The target was the RNA polymerase sigma-70 factor, ECF subfamily, from Nocardioides, possibly a single domain of it.

Target sequence: MSPAVDESHVALVEALRQLPEAQRRALVLHHIADLSVHAVAAEVGVPEGTIKARLSRGRTALAVLLADPDDRPRGGLQEGASHA

Starting antibody Fv, numbered sequentially along each chain: VH: QVQLQQSDAELVKPGASVKISCKASGYTFTDDDMHWAKQKPEQGLEWIGYIIPDLGLAKYNEKFKGKATLTADKSSSTAYMQLNSLTSEDSAVYFCKREDNRHWGQGTTLTVSS VL: DIQMTQSPASLSVSVGETVTITCRASENIRGFLAWYQQKQGKSPQLLVYAANKLADGVPSRFSGSGSGTQYSLKINSLQSEDFGSYYCQHDLTRPLTFGGGTRLEIK

Predicted starting complex, target first:
């Protein structure tokens, strides 16, 4: 039994579910299924640059979602800055 | 213009640890995963693993779990690999490389001498 | 894990000859294969990606071919600067794996 590992996987899965579908798919294929960027581009049927952009945006969003809740920004000003 | 500059060669004794650095320039450090590879004399290359600089998360070849620890410092655009409990089998040249396969560091020679 | 078997391990050949190096994958890698040249004391340098596409600046005497599990690097009319070591690498999934290498020496 590895409860700590299971909790880390649950947090990652929950964070991935909050992402736009295109970004989630790119992240899952590249970072979970371990496909190279080249292979993800072929699988999804888009240019490699599009996959890199989706991965970059998705990783940025995951970094926020996986941060300690006490460290994450709150309040009105940050709400306007955090959607993009 | 992309450059991966690795730290200098190391001569160390068995049982020690070493931390090799790879400073990236000429691109946005968080755009690509950073990979590490090992090359022993007269042997091929072995993939060690990679770090996701944005997330600070690493994935490893099973062969190197417990031996290597990969980290990244976004503020200095530098990736690190720590090798623990060194033995003569760890004597090798270690390379960092970008996900794109086009950009490799110059290599860091590690010599573990008993 | 995908294993790459590269042959021959070494070749002794003369300037002007044509050489073929082969790489076999333990499973279908769908053309996601790279070839590298490595001079002694230097880092690997990309020659071919996607099985058959030359990297920028690579002379046309180099060519890559293959599909599925079987791949080749061909060097026509060898030049003195072509001697060194050559490696294949699949670029389909992690873990990335390399062929054992081919040392190309002057006869």
């Amino acid at each position: 039994m590895s409860p700590a590992v299971d909790e880390s996987h649950v947090a990652l899965v929950e964070a991935l579910r909050q992402l736009p579908e295109a970004q989630r798919r790119a992240l899952v294929l590249h970072h979970i299924a371990d496909l190279s960027v080249h292979a993800v581009a072929a699988e999804v049927g888009v240019p490699e640059g599009t996959i890199k952009a989706r991965l970059s945006r998705g990783r940025t969003a995951l970094a926020v979602l996986l941060a300690d809740p006490d460290d994450r920004p709150r309040g009105g000003l940050q709400e306007g800055a955090s959607h993009a | 213009q992309v450059q991966l500059q690795q730290s200098d060669a190391e001569l160390v004794k068995p049982g020690a640890s070493v931390k090799i650095s790879c400073k990236a320039s000429g691109y946005t450090f968080t755009d690509d995963d950073m990979h590490w590879a090992k090359q022993k004399p007269e042997q091929g290359l072995e993939w060690i693993g990679y770090i996701i600089p944005d997330l600070g998360l690493a994935k490893y070849n099973e062969k190197f779990k417990g031996k290597a620890t990969l980290t990244a410092d976004k503020s200095s655009s530098t990736a690190y690999m720590q090798l623990n409990s060194l033995t003569s089998e760890d004597s090798a040249v270690y390379f960092c490389k970008r996900e794109d396969n086009r950009h490799w560091g110059q290599g860091t020679t590690l010599t573990v001498s008993s | 894990d995908i294993q790459m078997t590269q042959s021959p391990a070494s070749l002794s050949v003369s300037v002007g000859e044509t050489v073929t190096i082969t790489c076999r994958a333990s499973e279908n890698i769908r053309g996601f294969l790279a070839w590298y040249q490595q001079k002694q004391g230097k880092s690997p340098q990309l020659l071919v990606y996607a099985a058959n596409k030359l990297a920028d600046g690579v002379p046309s005497r180099f060519s890559g071919s293959g599909s599925g599990t079987q791949y080749s690097l061909k060097i026509n009319s060898l030049q003195s600067e072509d001697f060194g070591s050559y490696y294949c690498q699949h670029d389909l999934t992690r873990p990335l794996t390399f062929g054992g290498g081919t040392r190309l020496e002057i006869k």

All structures and outcomes were computed rather than measured, so any strengthening, weakening or retention of binding was a computational prediction.

## Variant 1: VH 50 and VL 91

VH Tyr50→Ile with VL Asp91→Glu scored below the starting design. In CDR-H2, Tyr50 had grazed target His30, His31 and Asp34, whereas isoleucine made no lasting contact. In CDR-L3, Glu91 kept the backbone hydrogen bond to target Ser36 but rested against target His38 without aspartate's hydrogen bond. Either loss could have contributed.

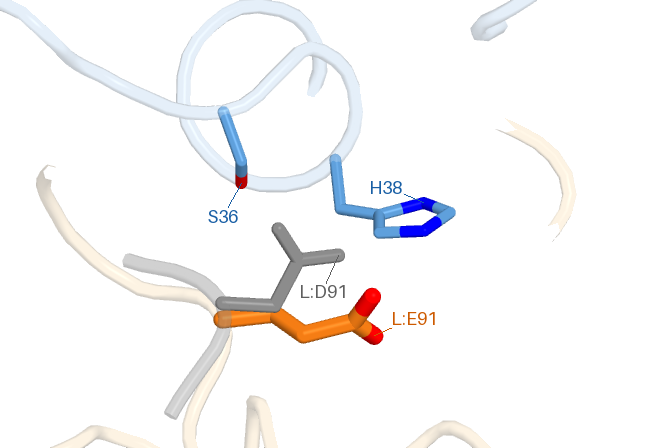
VL Asp91→Glu near target Ser36 and His38, with the old side chain gray, the new one orange and target residues blue. The close-ups each come from a single predicted structure, whose polar contacts are dashed; the text goes by what most predictions agree on, which may be fewer bonds.

## Variant 2: VH 52 and VH 57

The calculation disfavored VH Ile52→Ser with VH Leu57→Asn, both in CDR-H2. Ile52 had lain against target His31 and Arg59, while the smaller serine only brushed His31. Asn57 also brushed His31, where leucine had made no stable contact. Reduced packing at 52 was a plausible cause, though the edits were not separated.

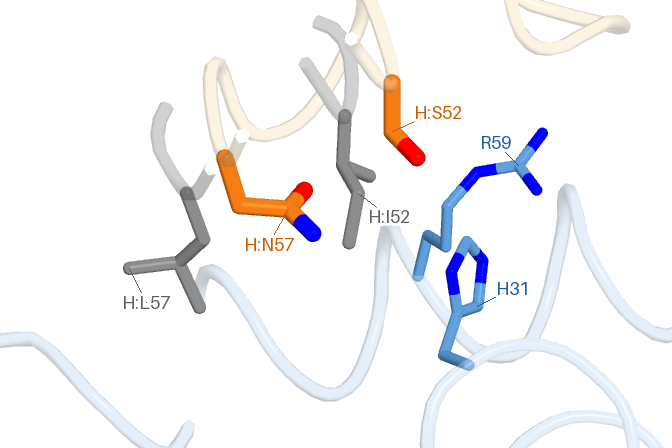
VH Ile52→Ser and Leu57→Asn, with target His31 and Arg59.

## Variant 3: VH 52 and VH 99

VH Ile52→Thr with VH Glu99→Leu scored about level with the starting design. Threonine, branched like isoleucine, still met target Arg59 but not His31, and Leu99 in CDR-H3 leaned on target Val37 as glutamate had. The hydrogen bond to target His30 passed from VH Asp33 to VH Tyr50. VH Asp54 stopped packing against Arg59, and VH Lys59 lost its salt bridge to target Asp34. Neither edit was kept.

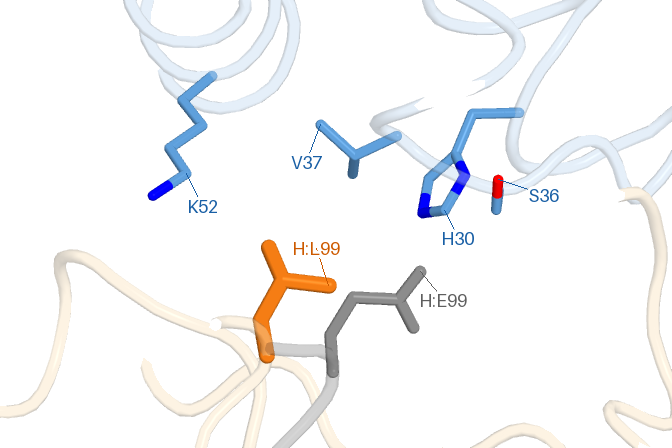
VH Glu99→Leu, with target His30, Ser36, Val37 and Lys52.

## Variant 4: VH 55 and VL 94

Combining VH Leu55→Gly and VL Arg94→Lys gave a design expected to be a much weaker binder. Leu55 in CDR-H2 had covered target Leu62 and Ala63, a nonpolar patch that glycine left bare. Lys94 in CDR-L3 retained the packing and backbone pairing with target Asp34 but lost arginine's hydrogen bond to the target His30 backbone. Uncovering the patch seemed the likelier cost.

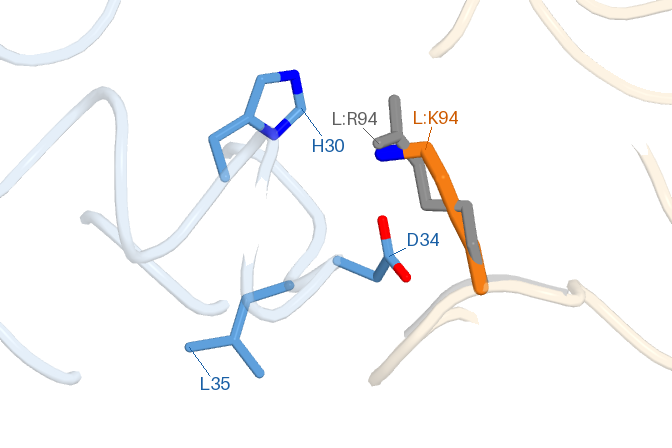
VL Arg94→Lys, with target His30, Asp34 and Leu35.

## Variant 5: VH 57 and VL 94

VH Leu57→Phe with VL Arg94→His was favored by the calculation and became the working design. Phenylalanine reached target Leu66, which leucine had not, probably extending the nonpolar contact. His94 preserved both interactions with target Asp34 but gave up the bond to the target His30 backbone, so that bond appeared dispensable. Elsewhere, VH Tyr50 settled against target His31 and VH Asp54 hydrogen-bonded to target Thr60, while VL Thr93 drew away from Asp34. This variant alone could not apportion the credit.

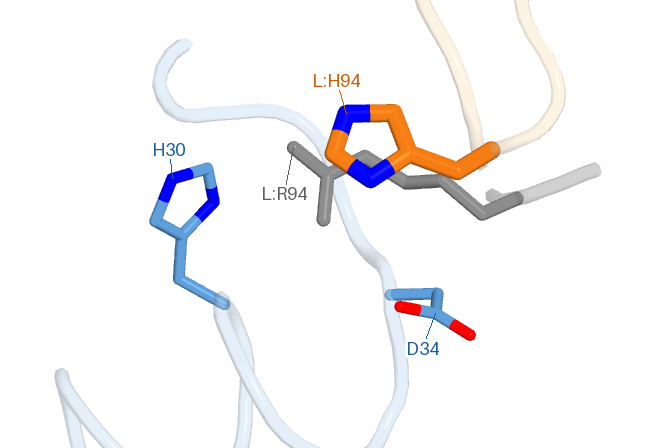
VL Arg94→His beside target His30 and Asp34.

## Variant 6: VH 52 and VL 93

VH Ile52→Asn with VL Thr93→Trp scored far below the working design. Asn52 added a hydrogen bond to its contact with target Arg59 but left target His31. Trp93 in CDR-L3 touched target Leu35, as threonine had. The binder shifted, forming salt bridges from VH Asp54 to Arg59 and VL Arg30 to target Glu43. However, VH Asp31 lost its bonds to target Ser56 and Arg59, and VH Asp33 its bridge to Arg59. The new pairs apparently did not repay this disruption of CDR-H1.

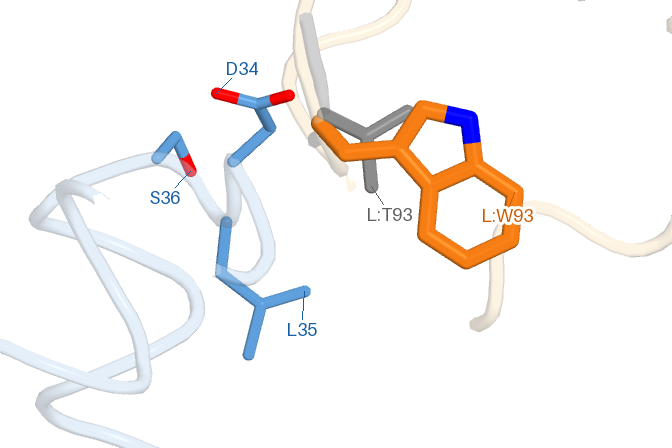
VL Thr93→Trp, with target Asp34, Leu35 and Ser36.

## Variant 7: VH 50 and VL 30

The pairing of VH Tyr50→His and VL Arg30→Tyr was strongly disfavored. Tyr50 had both pressed against and hydrogen-bonded to target His31, whereas Arg30 in CDR-L1 had only skimmed target Ala42. The variant could not be placed reliably on the target, so its contacts were unknown. The shorter histidine may have failed to replace tyrosine.

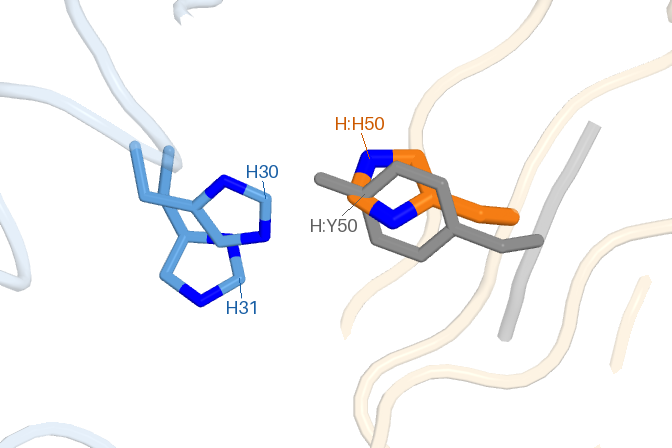
VH Tyr50→His near target His30 and His31.

## Variant 8: VH 55

On its own, VH Leu55→Tyr was expected to hurt binding severely. Leucine had nestled among target Arg59, Leu62 and Ala63. Tyrosine stayed against Arg59 but exchanged the other two for packing and hydrogen bonds with target Thr60. The binder moved, gaining the VL Arg30 bridge to target Glu43 and a VL Thr93 contact with target Asp34, but breaking the bonds from VH Asp31 to target Ser56 and Arg59 and from VH Asp33 to target His30. Taken with the glycine variant, this suggested a site suited to a medium-sized aliphatic side chain.

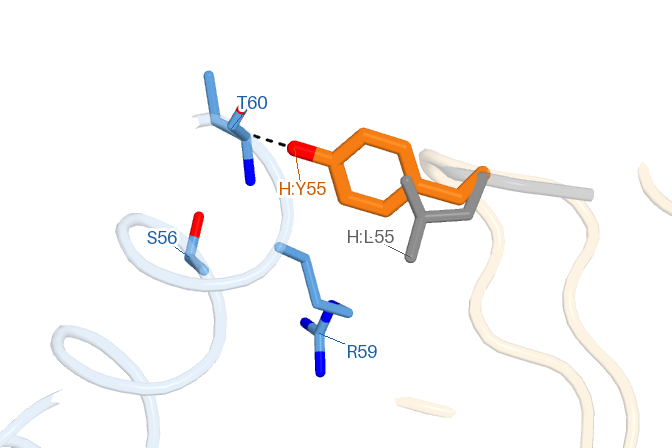
VH Leu55→Tyr with target Ser56, Arg59 and Thr60, the old binder laid onto the new pose.

## Variant 9: VH 57

VH Phe57→Val was predicted to give a far weaker binder. Valine made no persistent contact where the ring had met target Leu66, and the hydrogen bond from VH Asp54 to target Thr60 also disappeared. Since leucine had likewise fallen short, this position seemed to need reach as well as hydrophobicity.

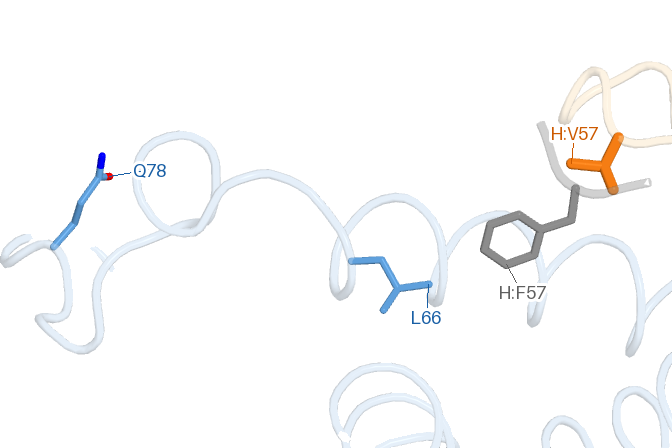
VH Phe57→Val, with target Leu66 and Gln78.

## Variant 10: VL 94

The single edit VL His94→Ala scored below the working design. Alanine kept the backbone pairing and packing with target Asp34. New hydrogen bonds even appeared, from VH Asp54 to the target Thr60 backbone and from VH Glu99 to target His30, and VL Thr93 regained Asp34. The contacts therefore did not explain the decline.

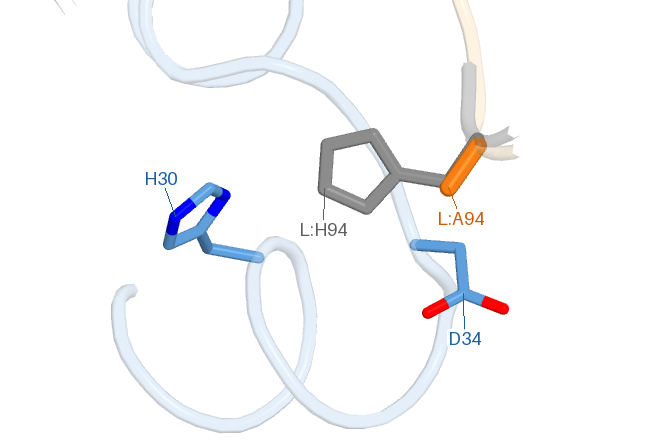
VL His94→Ala beside target His30 and Asp34.

## Variant 11: VH 33 and VH 57

The calculation heavily disfavored VH Asp33→Lys with VH Phe57→Tyr. Asp33 in CDR-H1 had hydrogen-bonded to target His30 and formed a salt bridge with target Arg59, while Phe57 had rested on target Leu66. No dependable binding arrangement emerged. Lysine may have been repelled by Arg59, although a penalty from tyrosine's hydroxyl could not be excluded.

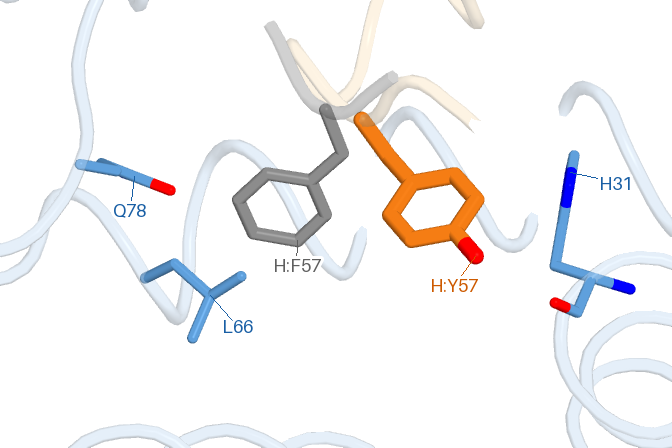
VH Phe57→Tyr with target His31, Leu66 and Gln78, the variant laid onto the earlier design's pose.

## Variant 12: VL 91

VL Asp91→Gln was expected to weaken binding. Glutamine kept the hydrogen bonds to target Ser36 and His38 and added packing against His38, so no lost contact accounted for the result. Glutamate had also featured in a lower-scoring variant, hinting that the shorter aspartate fitted better.

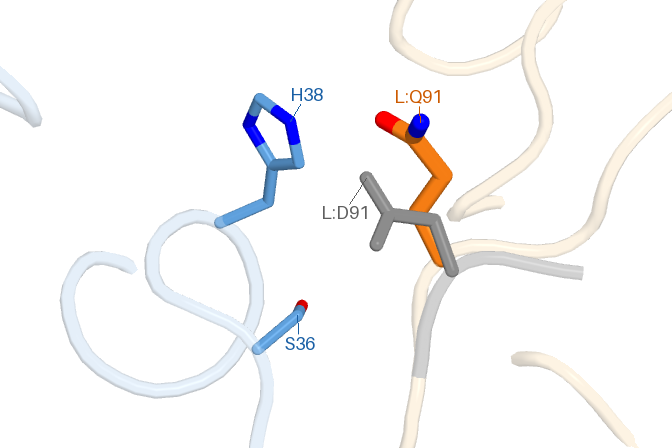
VL Asp91→Gln, with target Ser36 and His38.

## Variant 13: VH 50 and VL 93

With VH Tyr50→Gly and VL Thr93→Pro, the variant scored far below the working design. Tyr50 had engaged target His31 and Thr93 target Leu35, but the new complex could not be modelled with confidence. Glycine removed the ring and its hydroxyl, and proline may have distorted a loop whose flanking residues paired with the target's backbone. Either could have been responsible.

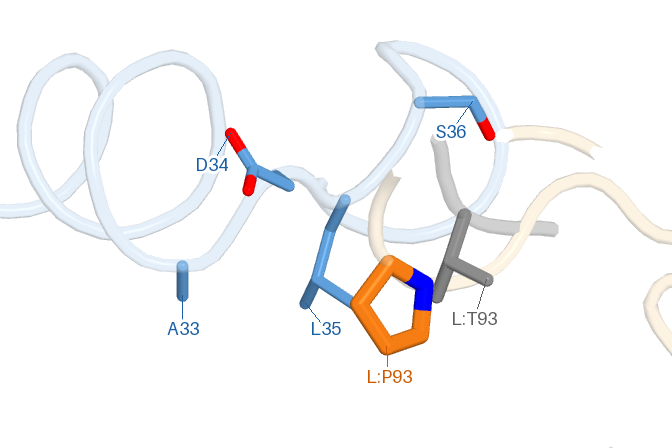
VL Thr93→Pro, with target Ala33, Asp34, Leu35 and Ser36.

## Variant 14: VH 31 and VH 101

VH Asp31→Arg with VH Asn101→Asp left predicted binding essentially unchanged. Arg31 in CDR-H1 lost the hydrogen bond to target Ser56 but kept the one to target Arg59, which came from the binder's backbone and so could survive a charge reversal. Residue 101 in CDR-H3 only grazed target His38 in either form. The pair was not adopted.

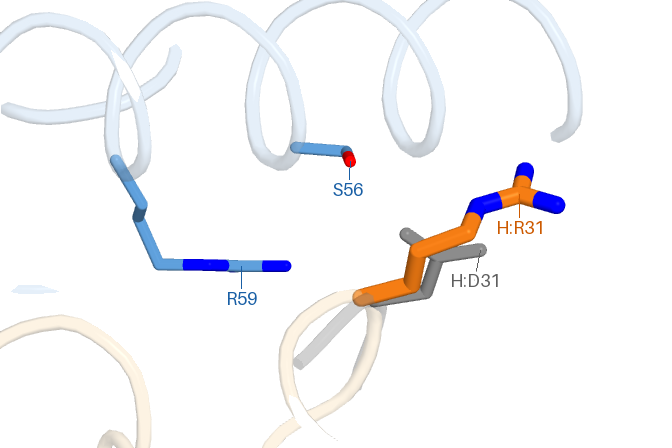
VH Asp31→Arg, with target Ser56 and Arg59.

## Variant 15: VH 100 and VH 101

VH Asp100→Gly with VH Asn101→Asp scored above the working design and replaced it. Neither residue at 100 held a lasting contact with the target, and 101 remained at the fringe of target His38, so contacts offered no explanation. Asp101 had just appeared in a neutral pair, which pointed tentatively to glycine or to the combination, perhaps acting through the shape of CDR-H3.

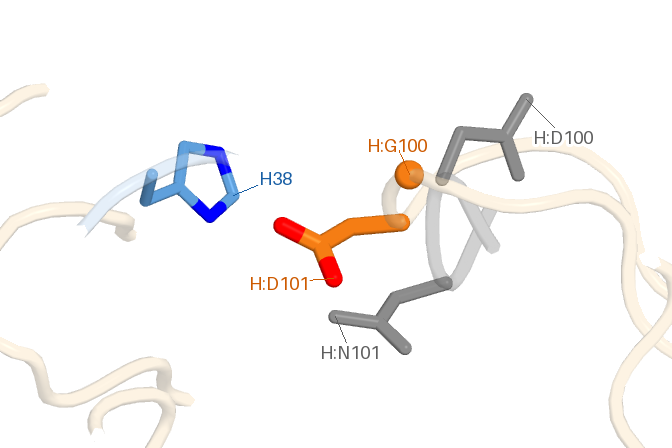
VH Asp100→Gly and Asn101→Asp, with target His38.

## Variant 16: VH 33 and VH 52

VH Asp33→His with VH Ile52→Asn was expected to hurt greatly. His33 gave up the bonds to target His30 and Arg59 and merely brushed target Val37 and Lys52. Asn52 left target His31 and Arg59 for a faint contact with target Ser56. In the displaced complex, VH Tyr50 moved from His31 to His30 and VH Leu55 met Ser56, while VH Asp31 lost both hydrogen bonds. Both edits withdrew partners of Arg59, which probably unseated the binder.

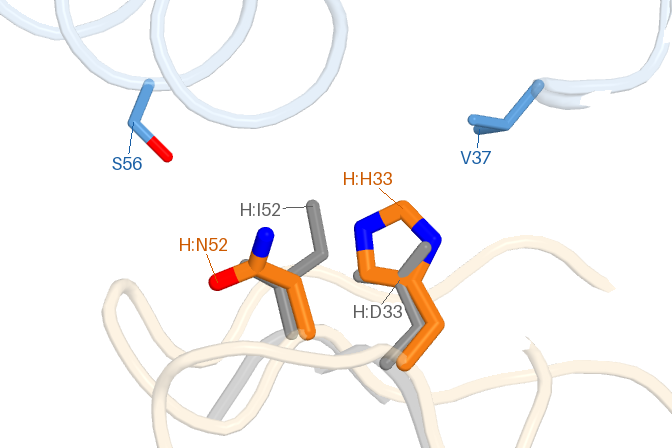
VH Asp33→His and Ile52→Asn with target Val37 and Ser56, the old binder laid onto the new pose.

## Variant 17: VH 54

VH Asp54→Met yielded a design expected to be a stronger binder, and the edit was kept. Aspartate in CDR-H2 had offered a hydrogen bond to target Thr60, whereas methionine lay across target Arg59, Thr60 and Ala63. Its flexible, nonpolar chain presumably gained more by covering this helical surface than the hydrogen bond had supplied.

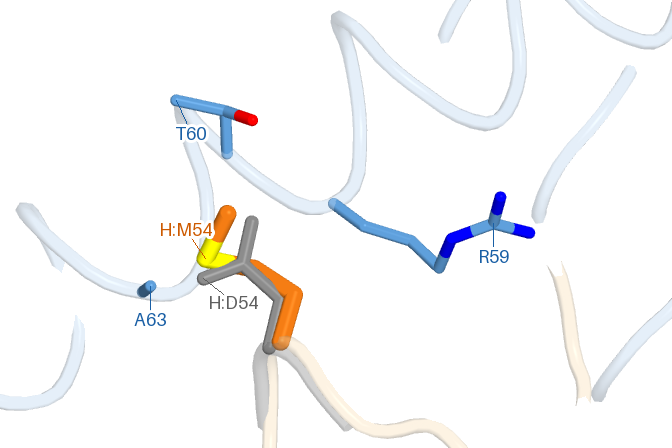
VH Asp54→Met, with target Arg59, Thr60 and Ala63.

## The resulting design and the target's preferences

The best design carried VH Asp54→Met, Leu57→Phe, Asp100→Gly and Asn101→Asp, together with VL Arg94→His. It scored far above the start, and its interface was predicted with confidence.

Final sequence: VH: QVQLQQSDAELVKPGASVKISCKASGYTFTDDDMHWAKQKPEQGLEWIGYIIPMLGFAKYNEKFKGKATLTADKSSSTAYMQLNSLTSEDSAVYFCKREGDRHWGQGTTLTVSS VL: DIQMTQSPASLSVSVGETVTITCRASENIRGFLAWYQQKQGKSPQLLVYAANKLADGVPSRFSGSGSGTQYSLKINSLQSEDFGSYYCQHDLTHPLTFGGGTRLEIK

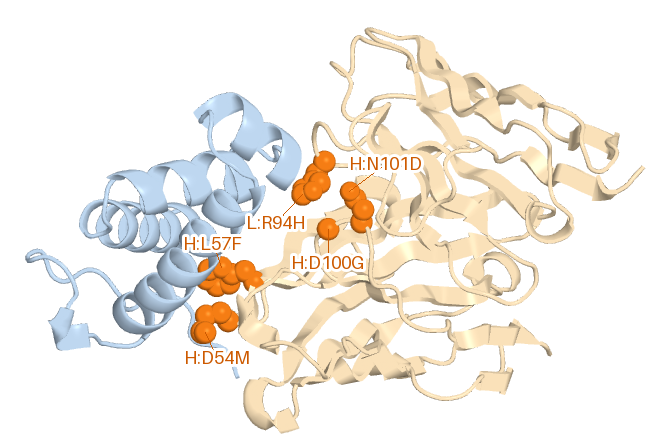
The whole final complex, with the target pale blue, the binder pale orange and side chains that differ from the start as orange spheres.

The predictions favored nonpolar coverage of the target helix from Arg59 to Leu66, with methionine at VH 54, leucine at VH 55 and phenylalanine at VH 57. Single edits supported each choice. Around target His30, His31 and Arg59, the predictions favored an acidic VH Asp33, an aromatic hydrogen-bonding VH Tyr50 and a branched side chain at VH 52, although this evidence came from paired edits.

CDR-L3 held target Asp34 to Ser36 largely through backbone hydrogen bonds, with the short, acidic VL Asp91 preferred beside target His38 and histidine preferred to alanine at VL 94. VH Lys59, bridging to target Asp34, and VL Phe32, against target His38, Ala39 and Ala42, also contributed but were never varied. VH 31 and VH 99 appeared more tolerant, and the Gly100–Asp101 pair in VH was favored despite making almost no contact.

The calculations argued against shrinking VH 50 or VH 57, placing glycine or tyrosine at VH 55, removing the acid at VH 33 and lengthening VL 91. Asparagine at VH 52 and tryptophan or proline at VL 93 appeared only in strongly disfavored pairs. New polar contacts were no guarantee of a better prediction, particularly when they came with a shift that broke the hold of CDR-H1 on target Arg59.